# Shaping a nanobody against a phosphoserine phosphatase

The target is a phosphoserine phosphatase from Cytobacillus, or possibly one domain of that protein.

Target sequence: MNDPHQMDVITDQLAKRGQSVCGDSFYYHTTDDYFICVLADGLGSGEYANEASSAVVNTVRENHDLDISTIMDLSNQSLLHKRGAAVGVIKINFHTKELAYCCTGNIRFFFYGDTEKLIYPLPTSGYLSGKRQAFKIHRFDYTNGIKFLMFSDGYPISGIKKLMNKYLPIEATAKLIRAQNMNLIDDATFIIGSLQ

The site includes the target's helical residues E62, S69, T70, D73, L74, Q77 and S78, with loop residues N63, D65, L66, D67 and R132 to A134. It mixes acidic and polar groups with the hydrophobic side chains of L66 and L74. The binder is a 113-residue nanobody, numbered sequentially rather than by an antibody scheme.

Starting sequence: DVQLVESGGGLVQPGGSLRLSCAASESIAGIKILAWYRQGPGEQRELVAVIRSSGSTVYADSVKGRFTISRDNAKNMVYLLMSNLRPEDTAVYYCNREGSEPWGQGTQVTVSS

Every structure and outcome here comes from computation, and none has been checked by experiment. Each step makes substitutions in the nanobody and is compared with the template, the best design so far.

## CDR2 and CDR3 along the target helix

Step 1 combines V58->I and E98->Q. In CDR2, V58 rests against target L74. In CDR3, E98 lies against target L66, D67 and T70, hydrogen bonding to T70 and the D67 backbone. The variant ranks far worse, and the template stays. No reliable binding arrangement emerges. Isoleucine may be too bulky beside L74, but this step cannot separate the substitutions.

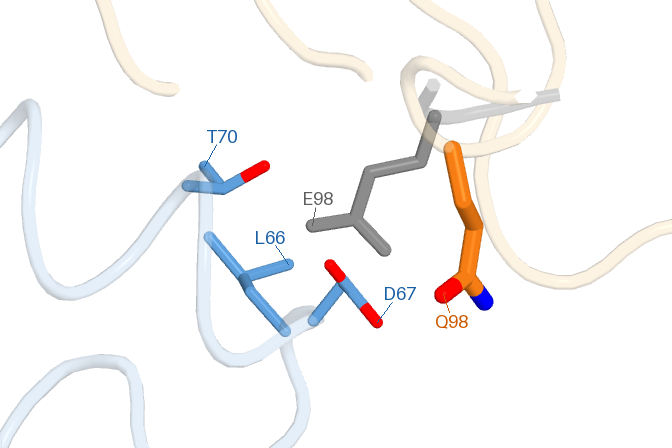
E98->Q is overlaid on the template's pose near target L66, D67 and T70, with the old side chain gray, the new one orange and target residues blue. In every panel, a dashed line is a polar contact in that particular model; some don't hold up in repeat predictions, and the text doesn't count them.

Step 2 makes V58->T, E98->Q and G99->Y, again changing the residues beside target L74 and D67, along with a glycine that has no steady contact. This design comes out ahead in the prediction and becomes the template. T58 keeps the L74 contact and adds a hydrogen bond to target N63, a dual role suited to its methyl and hydroxyl groups. Q98 retains glutamate's hydrogen bonds without bringing negative charge near D67. Y99 spreads over target S69, T70 and D73 and hydrogen bonds to D73.

In the nanobody's framework, Y37 gains a hydrogen bond to target T70, D61 loses its bond with target Q77, and R38 comes close to the like-charged target R132. No single substitution can take the credit, although Q98 evidently works in this setting, which casts suspicion on I58 in step 1.

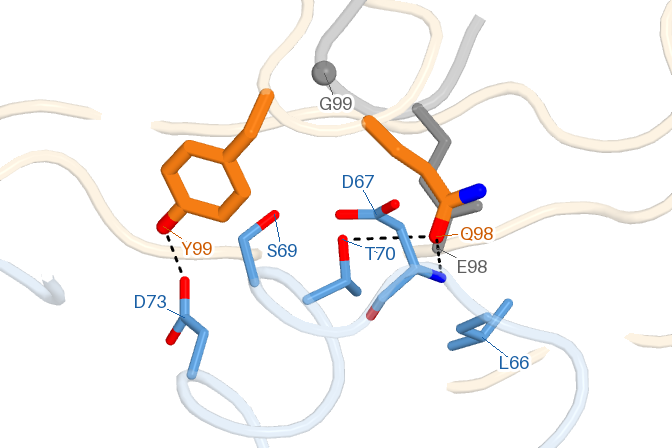
E98->Q and G99->Y are shown with target L66, D67, S69, T70 and D73.

Step 3 introduces S54->D, T58->V and Y99->S. S54 has no steady contact, T58 spans target N63 and L74, and Y99 covers S69, T70 and D73. Predicted affinity decreases, so the template is kept. V58 still meets L74 but cannot hydrogen bond to N63, S99 only grazes D67 and S69, and D54 finds no partner. The lost contacts at 58 and 99 offer a likely explanation.

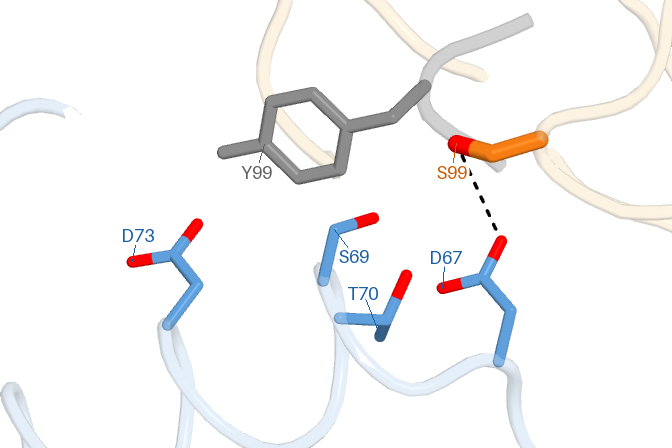
Y99->S is shown beside target D67, S69, T70 and D73.

## The surface around L66

Step 4 combines R52->D, T58->H and Q98->W. R52 forms a salt bridge with target D65 and shares target N63 with T58 as a hydrogen bonding partner, while Q98 bonds to D67 and T70. The variant falls far behind in the prediction, with no dependable model of the complex. Aspartate would face D65 with a like charge, and both new rings may crowd their positions.

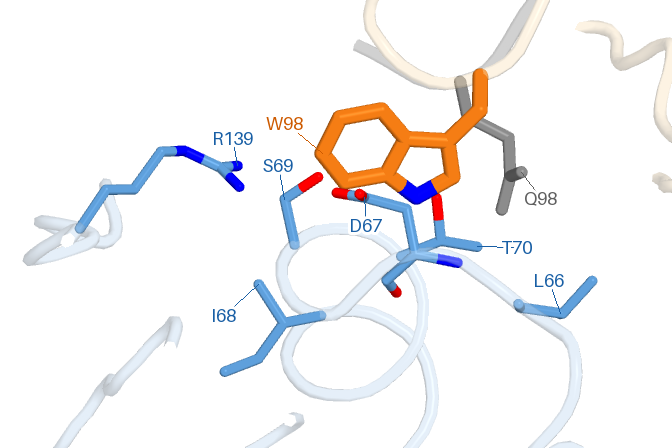
Q98->W is overlaid on the template's pose near target L66, D67, S69, T70 and R139.

Step 5 makes only I33->L, at a CDR1 residue that rests on target L66. It ranks worse, and isoleucine stays. Leucine still reaches L66, but the hydrogen bond from nanobody Y37 to target T70 disappears, as does the contact of nanobody E43 with target R132, while D61 regains its bond to target Q77. The different branching may shift how the binder sits, though the local contact does not explain the loss.

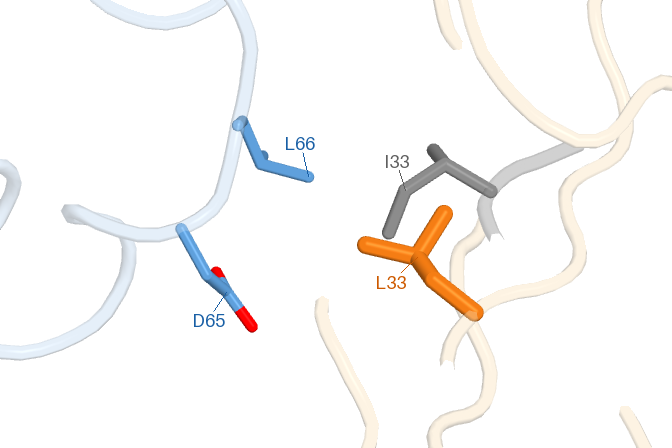
I33->L is shown next to target D65 and L66.

Step 6 pairs T58->E with Y99->D, replacing the hydroxyl-bearing residues that bond to target N63 and D73. Predicted affinity decreases sharply, and the binder cannot be placed with confidence. Aspartate at 99 would sit near the acidic D67 and D73, and glutamate at 58 would bring charge against hydrophobic L74. Either could be costly.

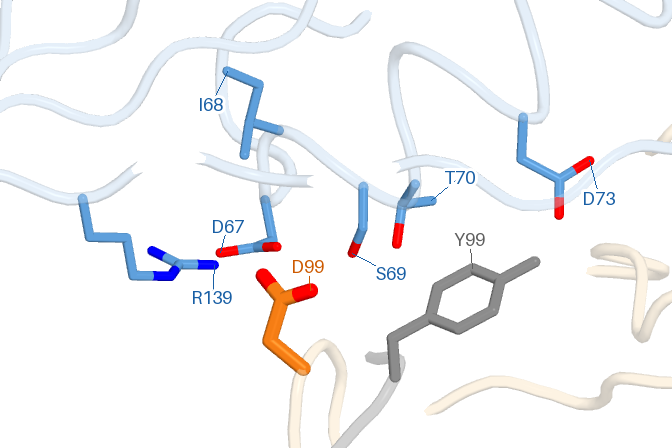
Y99->D is overlaid on the template's pose near target D67, S69, T70, D73 and R139.

In step 7, I33->V shortens the side chain against target L66, and R52->Y replaces the partner of target N63 and D65. The pair ranks far worse and yields no trustworthy complex. Tyrosine can donate a hydrogen bond but cannot form a salt bridge, and valine may cover L66 less fully.

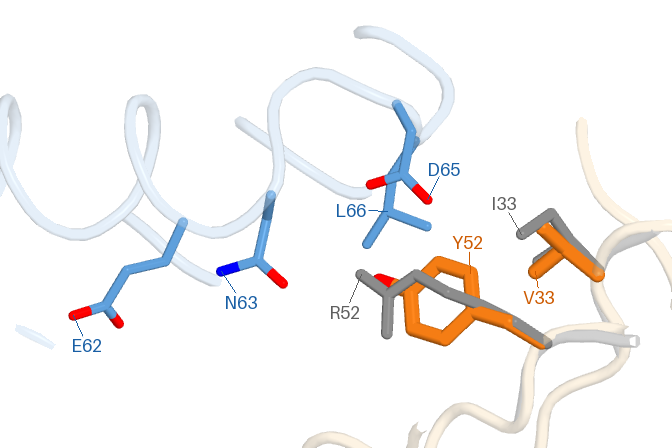
R52->Y and I33->V are overlaid on the template's pose with target E62, N63, D65 and L66.

Step 8 brings together Y59->F, Q98->W and Y99->S. Y59 only brushes target L74, whereas Q98 and Y99 hydrogen bond along the target's D67 to D73 stretch. This design comes out far behind in the prediction, its placement uncertain. As in step 4, tryptophan may fit poorly where a slender amide reaches the target backbone, but it again comes with other changes.

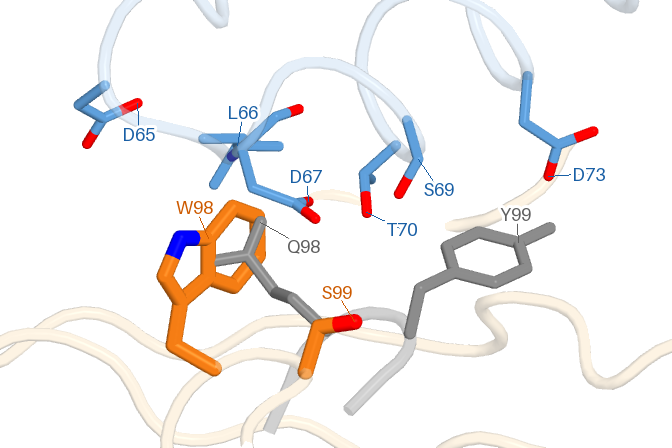
Q98->W and Y99->S are shown with target D65, L66, D67, S69, T70 and D73.

## The N63 to D65 loop and the S69 to D73 patch

Step 9 makes S53->R, T58->V and Y99->S. S53 has no steady contact, while T58 and Y99 bond to target N63 and D73. The variant ranks worse. R53 engages nothing and V58 lacks the N63 bond. This time S99 hydrogen bonds to target S69 and, through backbone, to D67, but nanobody Y37 loses its bond to T70. Since step 3 shares V58 and S99, that pair is the likely cause of both declines.

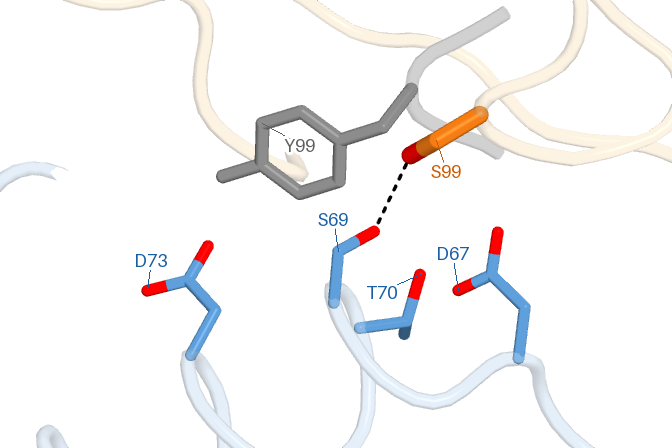
Y99->S is shown among target D67, S69, T70 and D73.

Step 10 combines V50->A, R52->S and Y99->Q. V50 lies against target L66, R52 pairs with D65, and Y99 covers the S69 to D73 patch. A large decrease in predicted affinity follows, with no settled binding mode. Alanine and serine probably leave L66 less covered and D65 without its countercharge, and glutamine's share is unknown.

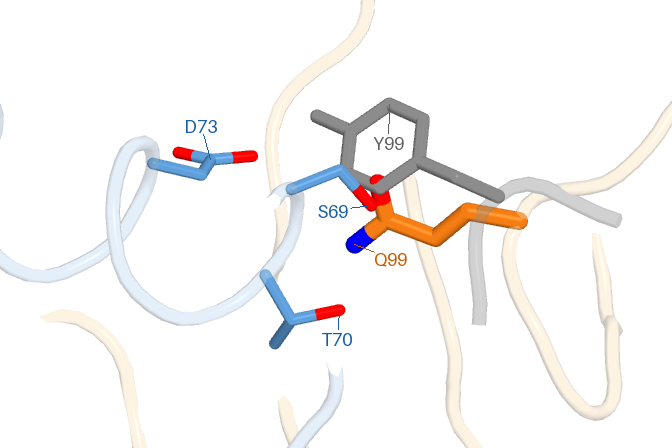
Y99->Q is overlaid on the template's pose beside target S69, T70 and D73.

Step 11 makes Y99->L alone, exchanging the ring that contacts target S69, T70 and D73 for an aliphatic group. Predicted affinity is about unchanged, and the template keeps tyrosine. L99 leans on target D67 instead. Nanobody Y37 loses its T70 bond, but I33 gains contact with target D65, D61 engages target Q77, and R38 moves away from target R132. These shifts may offset one another. Neither the ring nor its bond to D73 appears essential, so a sizeable uncharged side chain may suffice.

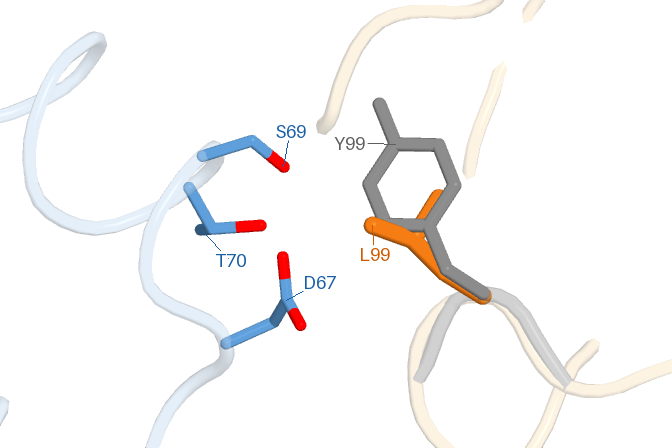
Y99->L is shown near target D67, S69 and T70, with the old binder overlaid on the new pose.

Step 12 isolates R52->N, at the residue that bonds to target N63 and forms the salt bridge with D65. The variant ranks far worse, and no convincing complex is found. Asparagine is polar, but short and neutral. The position therefore seems to need arginine's reach, its positive charge or both, which also fits the results with aspartate, tyrosine and serine.

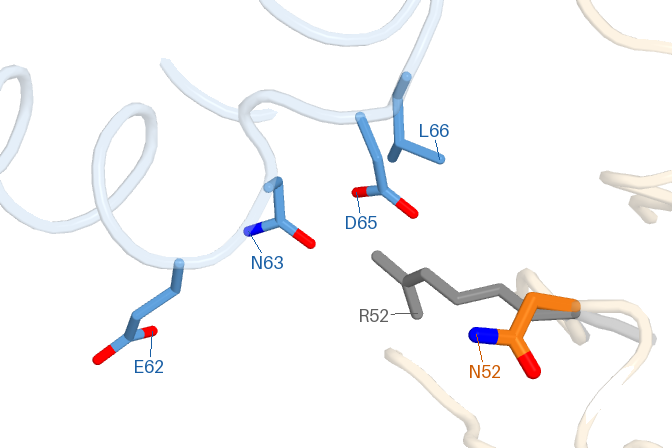
R52->N is overlaid on the template's pose near target E62, N63, D65 and L66.

Step 13 combines I33->L, R52->Y and T58->V, altering contacts with target L66, D65, N63 and L74. It lands far behind the template in the prediction and has no reliable placement. Losing arginine could account for this alone, and leucine at 33 has already proved unfavorable by itself.

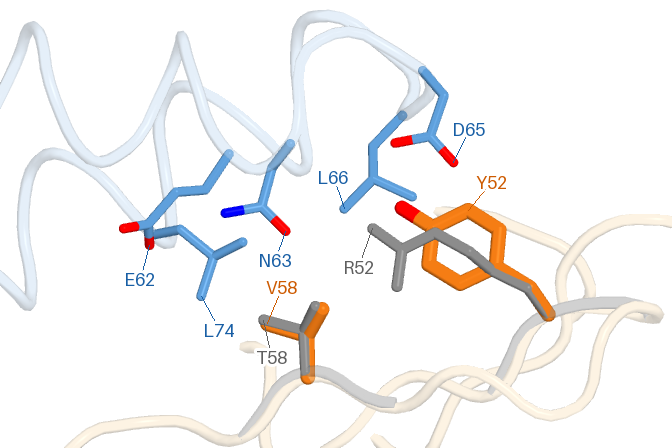
R52->Y and T58->V are overlaid on the template's pose with target E62, N63, D65, L66 and L74.

## CDR3 and the rim of the interface

Step 14 pairs Y59->W with Q98->E. Y59 skims target L74, and Q98 hydrogen bonds to T70 and the D67 backbone. Predicted affinity decreases steeply. W59 remains marginal at L74, while E98 loses both hydrogen bonds and scarcely reaches D67. Repulsion from D67 is plausible, but glutamate made those bonds in the starting design, so the surrounding residues, including the new tryptophan, may also matter.

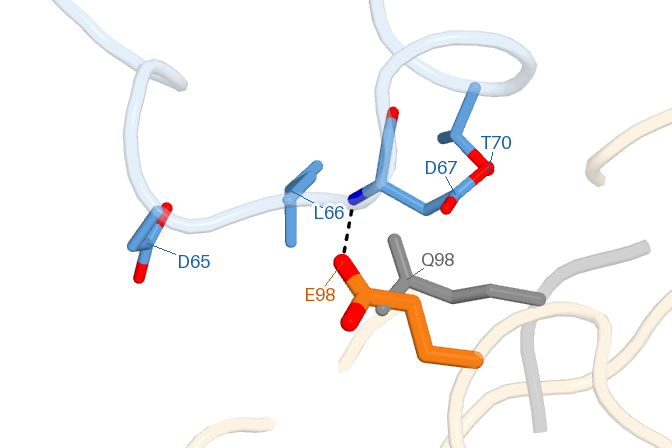
Q98->E is shown with target D65, L66, D67 and T70.

Step 15 makes I33->M, Y59->I and Y99->Q, changing the contact with target L66, the light touch on L74 and the cover over S69 to D73. The design ranks far worse, with its position on the target unresolved. Flexible methionine and glutamine may fit less snugly than the residues they replace, but the cause cannot be assigned.

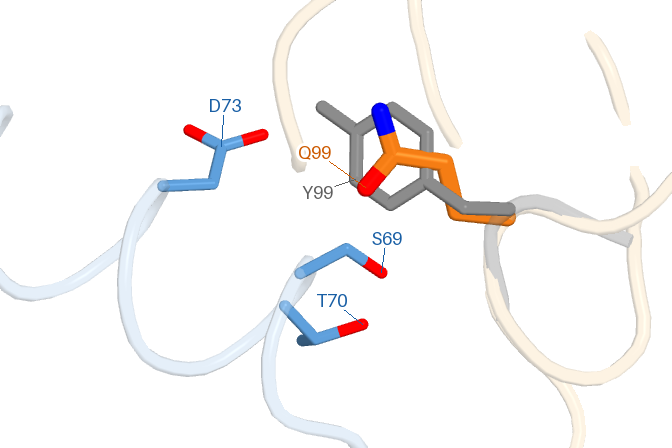
Y99->Q is overlaid on the template's pose near target S69, T70 and D73.

Step 16 makes S100->E at a CDR3 position with no steady target contact. It comes out ahead in the prediction, and the template now carries E100. The glutamate has no steady partner either, so contacts do not explain the gain. An effect on the loop's conformation is one possibility.

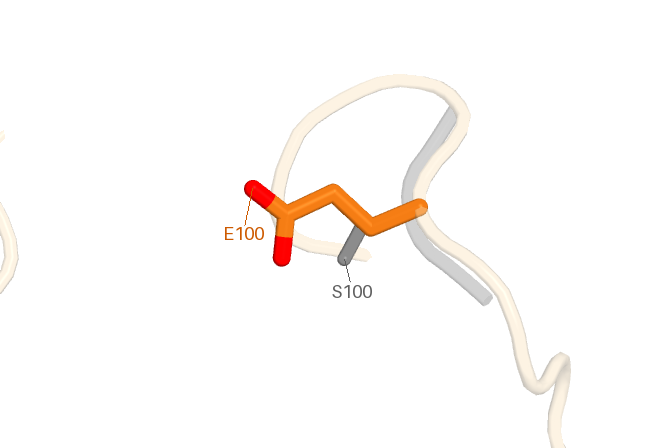
S100->E is shown with no target residue close enough to be drawn.

Step 17 combines K32->N in CDR1 with Y59->F in CDR2. Neither old residue holds a steady contact in the current template. Predicted affinity increases, and both substitutions are carried forward. N32 stays clear of the target and F59 only grazes target L74, so the contacts offer little explanation, and neither change can be credited separately.

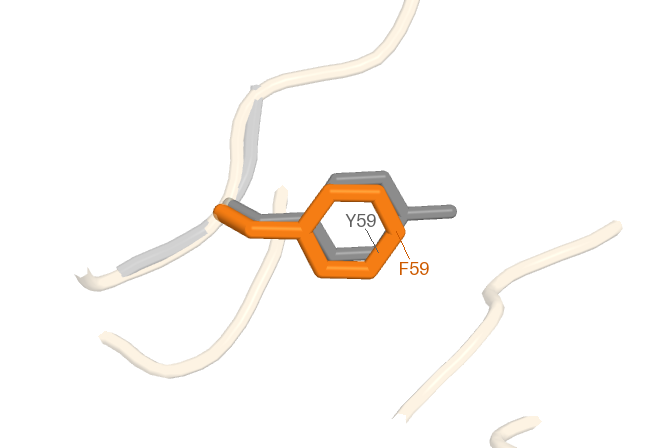
Y59->F is shown with no target residue near enough to appear.

## What this target wants from a binder

The step 17 design is the best overall. It carries K32->N, V58->T, Y59->F, E98->Q, G99->Y and S100->E, and it ranks far better than the start, with a confidently predicted interface.

Final sequence: DVQLVESGGGLVQPGGSLRLSCAASESIAGINILAWYRQGPGEQRELVAVIRSSGSTTFADSVKGRFTISRDNAKNMVYLLMSNLRPEDTAVYYCNRQYEEPWGQGTQVTVSS

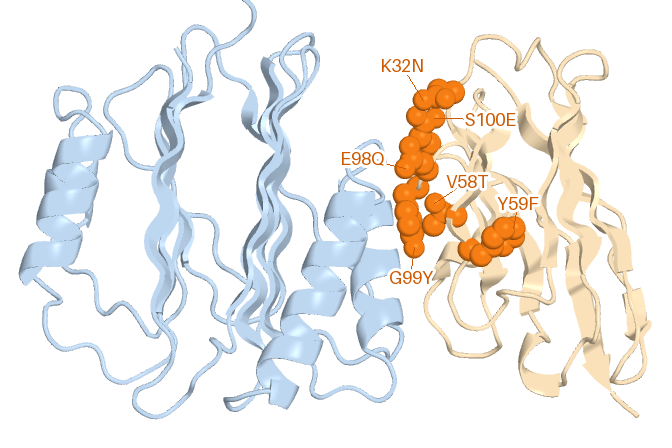
The final complex is shown with the target pale blue, the binder pale orange and the side chains that differ from the start as orange spheres.

The predictions favor a long, positive side chain at nanobody position 52, where arginine engages target D65 and N63. Beside it, I33 and V50 provide hydrophobic contact with target L66, and isoleucine is preferred to leucine at 33. Threonine suits position 58, apparently because it serves both polar N63 and hydrophobic L74.

In CDR3, the favored designs have a neutral amide at 98, bonding to target T70 and the D67 backbone, and a sizeable uncharged residue at 99, where tyrosine and leucine rank about equally. The unchanged framework completes the modelled interface: Y37 bonds to target T70, L47 lies against T70 and L74 with backbone hydrogen bonds to D73 and Q77, Q44 contacts R132 to A134, and E46 forms a salt bridge with R132. E100 and the N32 and F59 pair are favored too, for reasons the contacts do not reveal.

The predictions argue most clearly against replacing R52. With less certainty, because these changes come only in combinations, they also discourage acidic residues at 58, 98 or 99, larger side chains at 58, tryptophan at 98, and serine or glutamine at 99.